Mutations in a minibinder against a heavy-metal-associated domain

A tryptophan, with its broad, flat indole ring, sits in a loop of the target, a heavy-metal-associated domain-containing protein from Bacillaceae. The binder is a 91-residue helical minibinder. Every structure and binding outcome described here is predicted by computation, and none is measured in a laboratory.

Target sequence: MLTHKLSIQNIQEEDEKKIREALYDVWGVRDVELNTETGEATISYNEQSGSIQDFQQAIIDLGYEANKLEE

Starting binder sequence: SSKKEKAEMVASLKGMIEDLEDNPDFKKVMAQAKTADEKLVVAMGFEANRALHKLIQKVEAGEDPEKARKMMDELRKAIEKIFEEAAKLAQ

Here is the predicted structure of the unmutated complex.
């Protein structure tokens, strides 16, 4: 199990639900912590089932810019 | 107490997510999904996974415990069927 952070640009409080739902739709997700003030999402997931790129893509598909943070 | 029951239910639901993802027959079918039957079993697994995560969120938000337990029991039965079908296809 791995934990990685994404930086999601320009999110608002009202965006939290749809971002959280999109992240939880990715296969392998275990936990999502989202800070809407900083735009940081901390994602715990099963690396045998998914990759951080799958979560990043889910957010990009919603129309947001998302980048991986430190390893 | 009600707090303890909520925590136990969330733990059970998380265990069901892990069991679904780690089931060797389901993993095998997902890796080789070519036939319509194989693709259906994979889709059933993805749908069950999504429903489990949504139910955890509802329980944490204070969903009625009796309603949540009924939904959990329905999902457990669905996952058992997924495992049965995956076992047939993985042979």
């Amino acid at each position: 199990m791995l934990t990685h952070k994404l930086s999601i640009q320009n999110i608002q409080e009202e965006d939290e639900k749809k971002i959280r739902e999109a992240l939880y739709d990715v296969w392998g997700v275990r936990d999502v912590e989202l800070n809407t003030e900083t735009g940081e999402a901390t994602i715990s997931y099963n690396e045998q089932s998914g990759s951080i790129q799958d979560f990043q893509q889910a957010i990009i598909d919603l129309g947001y810019e998302a980048n991986k943070l430190e390893e | 107490s009600s707090k303890k029951e909520k925590a136990e239910m969330v733990a059970s639901l998380k265990g069901m997510i892990e069991d679904l993802e780690d089931n060797p027959d389901f993993k095998k079918v997902m890796a080789q999904a070519k036939t319509a039957d194989e693709k259906l079993v994979v889709a059933m697994g993805f749908e069950a996974n999504r429903a489990l995560h949504k139910l955890i969120q509802k329980v944490e938000a204070g969903e009625d415990p009796e309603k949540a337990r009924k939904m959990m029991d329905e999902l457990r039965k669905a996952i058992e069927k997924i495992f049965e079908e995956a076992a047939k296809l993985a042979q």

Each candidate carries one mutation in the binder and is compared with the reference, meaning the best design so far. The first reference is the starting binder, which cannot be placed on the target with confidence.

1. Is His53Arg harmful or helpful? Prediction: Harmful, apparently. Position 53 lies in the binder's third helix, where the mutation replaces a compact ring with a long, positively charged side chain. Neither version has a reliable placement on the target, so there are no contacts to explain the decline. The starting binder remains the reference.

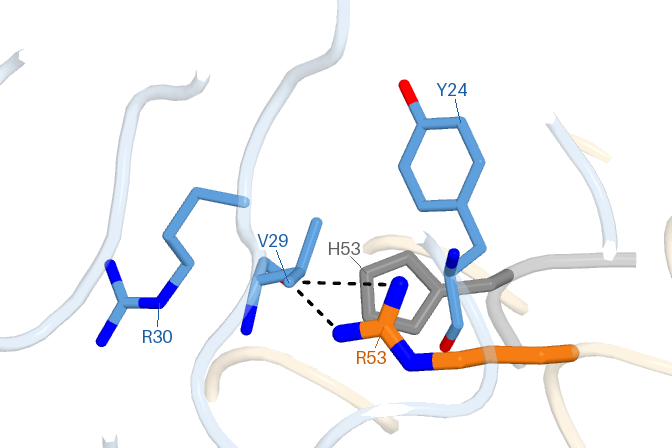
His53Arg near target Tyr24, Val29 and Arg30, with the old side chain in gray, the new one in orange and target residues in blue. In every panel, a dashed line is a polar contact in that particular model; a bond that most other predictions lack is treated as absent in the text.

2. Is the His53Lys version a better binder than the reference? Prediction: Yes, it is the better binder. The complex now has a credible arrangement, in which binder Lys53 lies against target Tyr24 and hydrogen-bonds to the backbone of Tyr24, Val26 and Val29. Lysine's small ammonium tip probably fits among the carbonyl oxygens, where a target helix gives way to a loop, better than histidine's ring or arginine's broad end. This candidate becomes the reference.

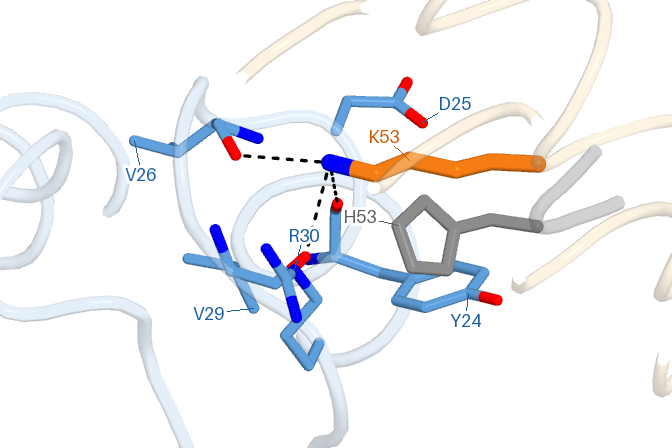
His53Lys with target Tyr24, Asp25, Val26, Val29 and Arg30.

3. What is the expected binding outcome of Glu21Asn? Prediction: Probably much diminished binding. Binder Glu21, in the first helix, rests against target Trp27, forms a salt bridge with Arg30, and hydrogen-bonds to Asn46 and the backbone of Gly28. Asparagine is shorter and neutral, so it may be unable to span these partners. The candidate has no dependable placement and is dropped.

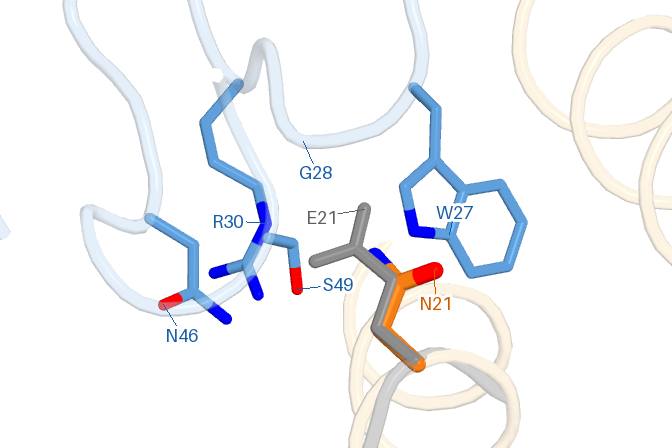
Glu21Asn laid onto the earlier design's pose, with target Trp27, Gly28, Arg30 and Asn46.

4. After Glu21Pro, does the binder attach to the target better than before? Prediction: No, it attaches far less well. Proline offers neither the charge nor the hydrogen bonding that glutamate brings to target Gly28, Arg30 and Asn46, and its ring may also distort the binder's first helix. The binding arrangement again becomes uncertain, and the binder keeps Glu21.

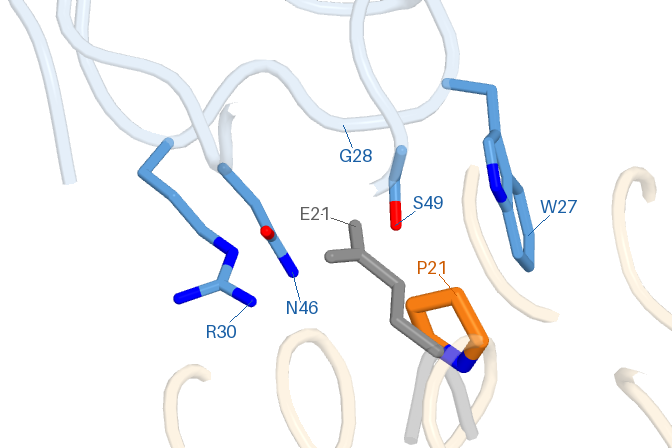
Glu21Pro laid onto the earlier design's pose, with target Trp27, Gly28, Arg30 and Asn46.

5. Is the Asn49Ser variant expected to bind more strongly? Prediction: No, it appears to bind more weakly. Binder Asn49, a helical turn before Lys53, leans on target Trp27. The smaller serine may support that ring less well, though the candidate cannot be positioned reliably enough to tell. Asn49 stays.

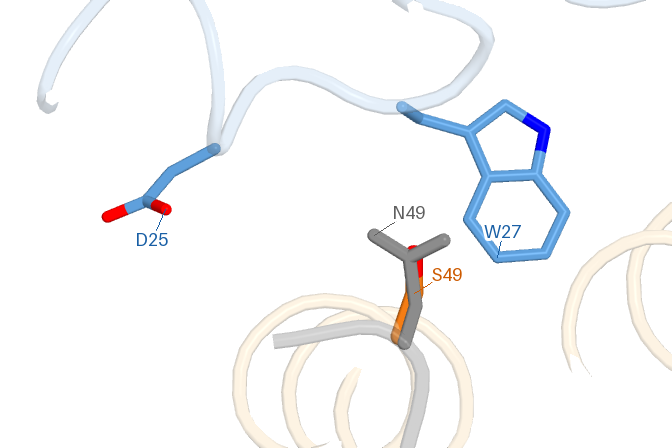
Asn49Ser with target Asp25 and Trp27.

6. Is Gln57Arg harmful or helpful? Prediction: Helpful, apparently. Binder Gln57, a turn beyond Lys53, lies against target Tyr24. Arginine instead reaches the target's own Glu21 and Asp25 and forms salt bridges with them, so its positive charge seems well matched to this acidic helix face. Binder Asn49 also gains a hydrogen bond to the backbone of target Asp25. The mutation joins His53Lys in the reference.

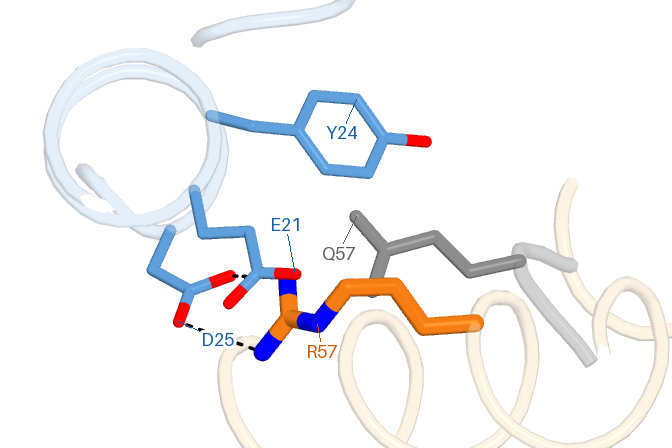
Gln57Arg with target Glu21, Tyr24 and Asp25.

7. What is the expected outcome of Asn49Ala? Prediction: Probably a large loss of binding. Alanine still touches target Trp27, but its methyl group cannot make asparagine's hydrogen bond to the Asp25 backbone, a likely cause of the loss. Binder Arg50 also loses its packing against Asp25. New links from binder Asp22 to target Arg30 and Asn46 do not appear to compensate, and the reference stands.

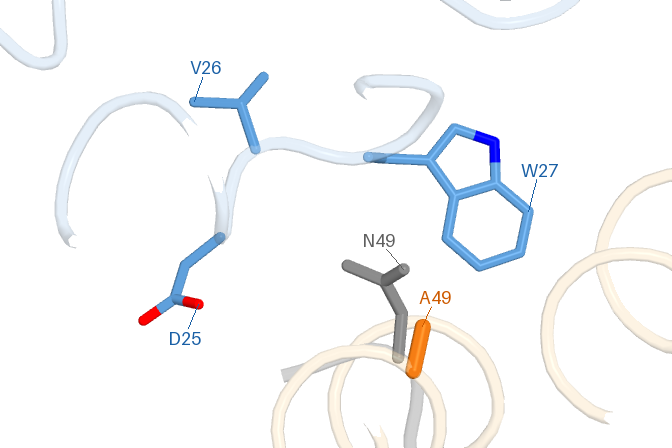
Asn49Ala with target Asp25, Val26 and Trp27.

8. Does the binder attach better after Gly45Ala? Prediction: Yes, it attaches better. Gly45, in the binder's third helix, only grazes target Trp27, whereas alanine sets a methyl group against it. Filling that space plausibly explains the gain, and alanine's greater preference for helices may contribute. Although binder Arg50 eases away from target Asp25, this candidate becomes the reference.

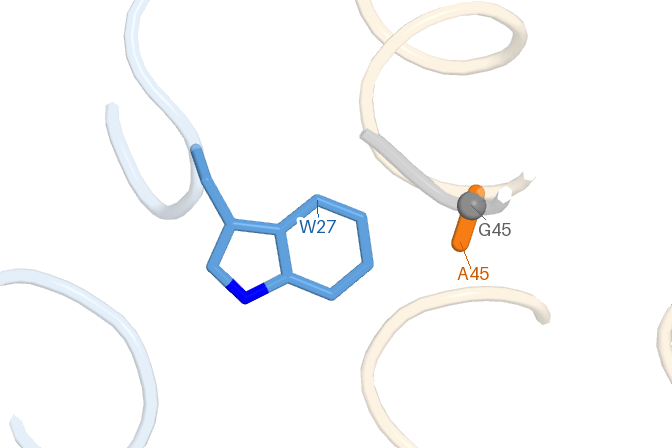
Gly45Ala with target Trp27.

9. Is the Arg57Ala variant expected to bind more strongly? Prediction: No, it appears to bind far more weakly. Alanine makes no lasting contact with the target, so the salt bridges to target Glu21 and Asp25 vanish, probably the main cost. Binder Arg50 replaces Lys53 in packing against Asp25, evidently too little to make up for them. Arg57 is retained.

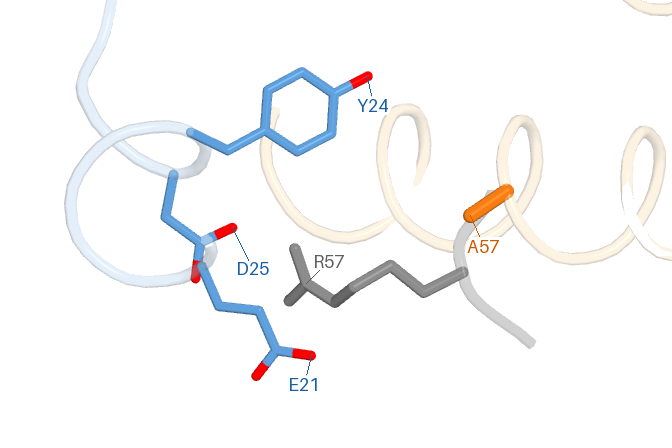
Arg57Ala with target Glu21, Tyr24 and Asp25.

10. Is Asn49His harmful or helpful? Prediction: Very harmful, apparently. Histidine keeps the contact with target Trp27 but misses the hydrogen bond to the Asp25 backbone, and binder Glu21 loses its bond to target Asn46. Polarity alone seems insufficient at position 49, where asparagine's amide may have just the reach and angle required. The reference is unchanged.

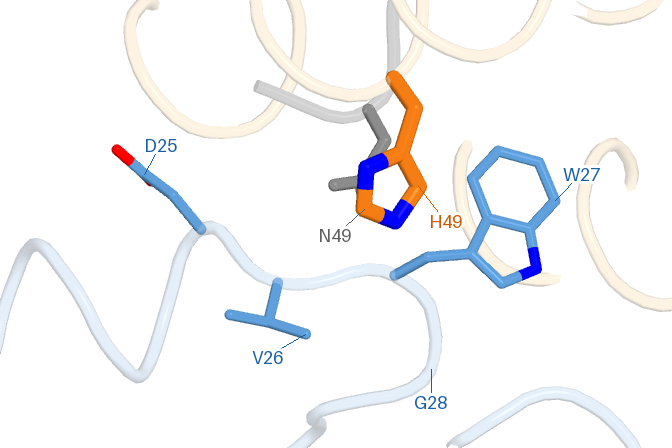
Asn49His with target Asp25, Val26, Trp27 and Gly28.

11. What is Lys27Ser expected to do to binding? Prediction: Probably diminish it greatly. Lys27, in the binder's second helix, hydrogen-bonds to target Gln48, which serine seems too short to reach. Other links go too: binder Glu18 to target Arg30, binder Glu21 to target Asn46, and binder Asn49 to target Asp25. Binder Asp22 picks up a salt bridge with Arg30, but the pattern suggests a wider loosening of the interface. Lys27 stays.

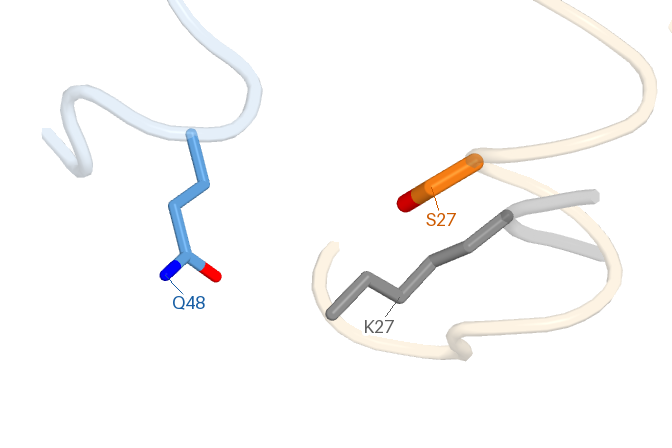
Lys27Ser with target Gln48.

12. After Lys53His, does the binder attach better than before? Prediction: No, it attaches much less well. The restored histidine touches target Tyr24 and Val29 and bonds to the Val29 backbone, but lysine's bonds to the Tyr24 and Val26 backbone are gone. Binder Glu18, Lys27 and Asn49 also lose polar links, while binder Glu21, Arg50 and Arg57 find new contacts. A rigid ring apparently cannot serve the whole carbonyl cluster, and Lys53 is kept.

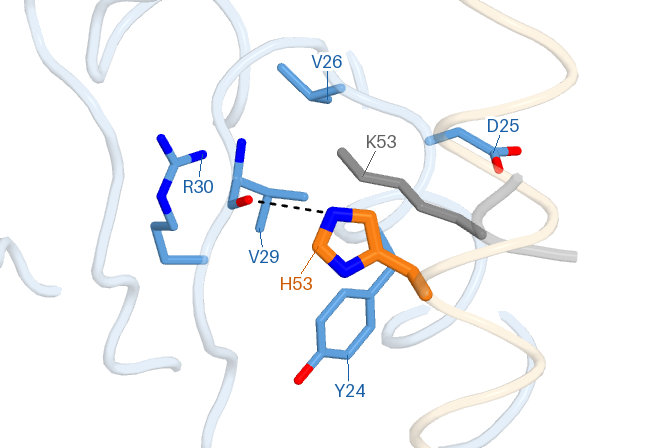
Lys53His with target Tyr24, Asp25, Val26, Val29 and Arg30.

13. Is the Glu21His variant expected to bind more strongly? Prediction: No, it appears to bind more weakly. Histidine preserves the contact with target Trp27 and the bond to the Gly28 backbone, which may be why it costs less than asparagine or proline did. It lies against target Arg30 without a salt bridge, however, and the bond to Asn46 is lost. The binder keeps its glutamate.

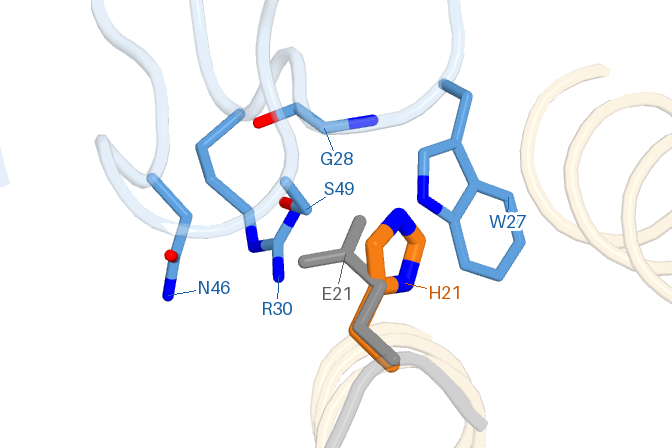
Glu21His with target Trp27, Gly28, Arg30 and Asn46.

14. Is Asp73Glu harmful or helpful? Prediction: Neither, apparently. Position 73 is in the binder's fourth helix, and neither acid makes a persistent contact with the target. Lengthening the side chain while keeping its charge presumably leaves the interface undisturbed. The mutation is not carried forward.

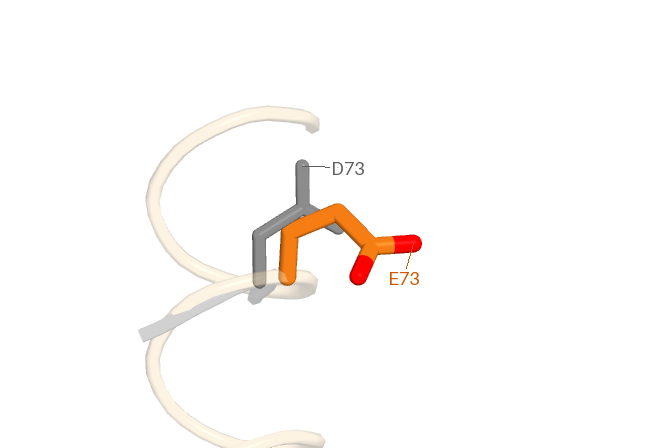
Asp73Glu, with no target residue close enough to be drawn.

15. Is the Lys53Tyr version a better binder than the reference? Prediction: No, it is a far poorer binder. With tyrosine, the binder no longer has a convincing position on the target. A bulky, neutral ring probably cannot stand in for the ammonium group that bonds to the backbone of target Tyr24, Val26 and Val29, in keeping with the results for histidine and arginine. Lys53 remains.

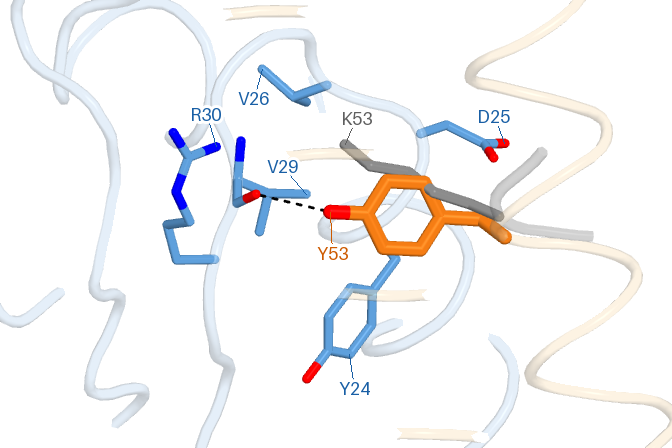
Lys53Tyr with target Tyr24, Asp25, Val26, Val29 and Arg30.

16. What is the expected binding outcome of Arg57Gln? Prediction: Probably much diminished binding. Glutamine returns to target Tyr24, giving up the salt bridges with target Glu21 and Asp25. That aspartate also loses its backbone bond with binder Asn49 and its packing with Lys53, though binder Arg50 moves against it. Taken with the alanine result, this suggests that charge and reach matter here. Arg57 stays.

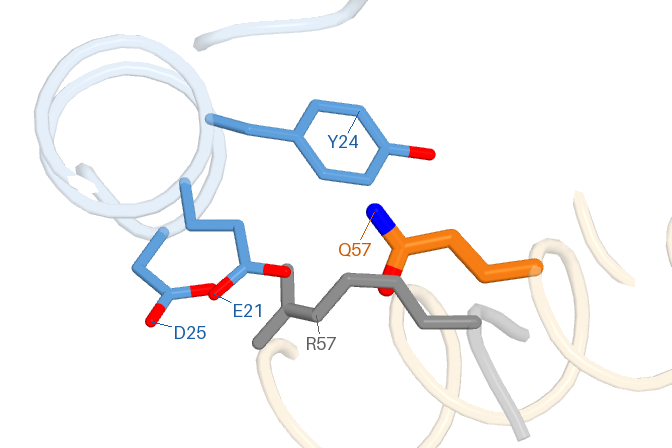
Arg57Gln with target Glu21, Tyr24 and Asp25.

17. Does the binder attach better after Lys27Leu? Prediction: No, it attaches far less well. Leucine has no polar tip to bond with target Gln48 and finds no stable contact of its own. As with serine, binder Glu21 and Asn49 lose their bonds to target Asn46 and Asp25, respectively, so lysine may help to steady the binder along the loop. The reference keeps Lys27.

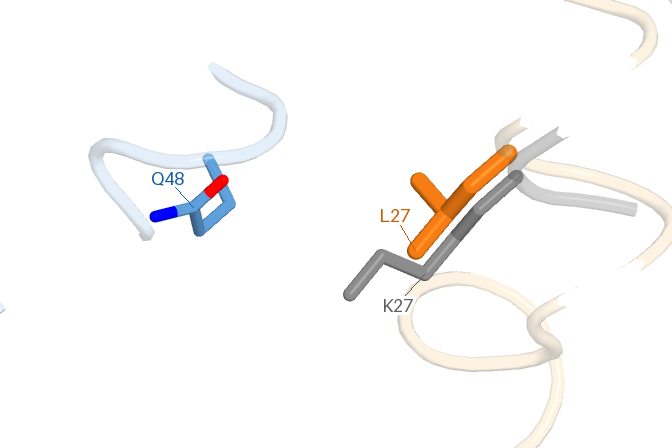
Lys27Leu with target Gln48.

18. Is the Arg50Lys variant expected to bind more strongly? Prediction: No, it appears comparable. At this position in the binder's third helix, both side chains are positive and only brush target Asp25, which probably makes the exchange easy. Binder Glu21 gains a hydrogen bond to target Ser49 without evident benefit. The mutation is not adopted.

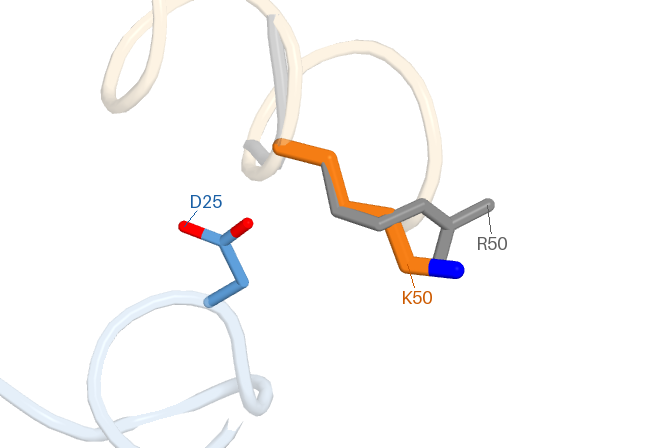
Arg50Lys with target Asp25.

19. Is Met30Ser harmful or helpful? Prediction: Neither, apparently. Met30, in the binder's second helix, rests on target Trp27, while serine has no sustained contact with the target. The contacts do not explain why this loss is tolerated, although other binder residues around the ring may cover it well enough. The reference keeps Met30.

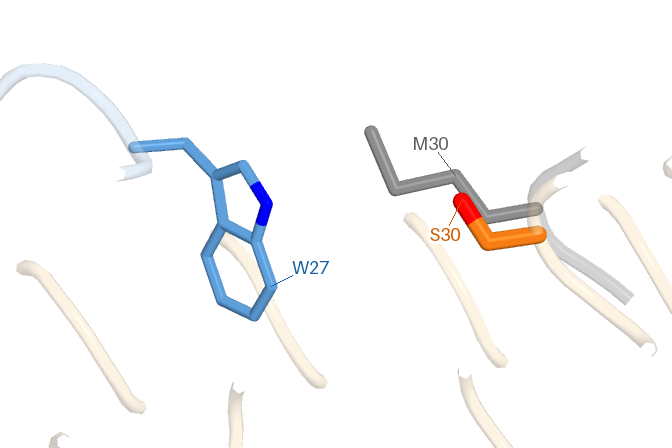
Met30Ser with target Trp27.

The best design overall is candidate 8, which carries Gly45Ala/His53Lys/Gln57Arg. It is predicted to bind far better than the starting binder, and its interface is modelled with confidence.

Final binder sequence: SSKKEKAEMVASLKGMIEDLEDNPDFKKVMAQAKTADEKLVVAMAFEANRALKKLIRKVEAGEDPEKARKMMDELRKAIEKIFEEAAKLAQ

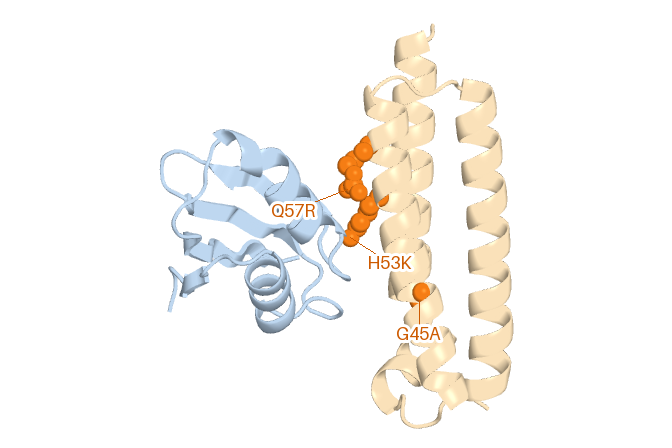
The whole final complex, with the target in pale blue, the binder in pale orange and the side chains of Gly45Ala/His53Lys/Gln57Arg as orange spheres.

What does this target want from a binder? The predictions favor a close-fitting pocket for target Trp27, lined here by binder Leu20, Glu21, Phe26, Met30, Ala45, Phe46 and Asn49. Alanine does better than glycine at position 45, while position 30 tolerates serine. Leu20, Phe26 and Phe46 are untested.

Around the pocket, they favor specific polar side chains on the binder. Lysine at 53 and asparagine at 49 bond to the target's backbone, arginine at 57 pairs with target Glu21 and Asp25, and lysine at 27 reaches target Gln48. Glutamate at 21 links the target's Gly28, Arg30 and Asn46, with binder Glu18 also pairing with Arg30.

The changes to avoid, on these predictions, are removing the charge at binder positions 21, 27 or 57, putting a ring or an arginine at 53, and exchanging Asn49 for a smaller residue or for histidine.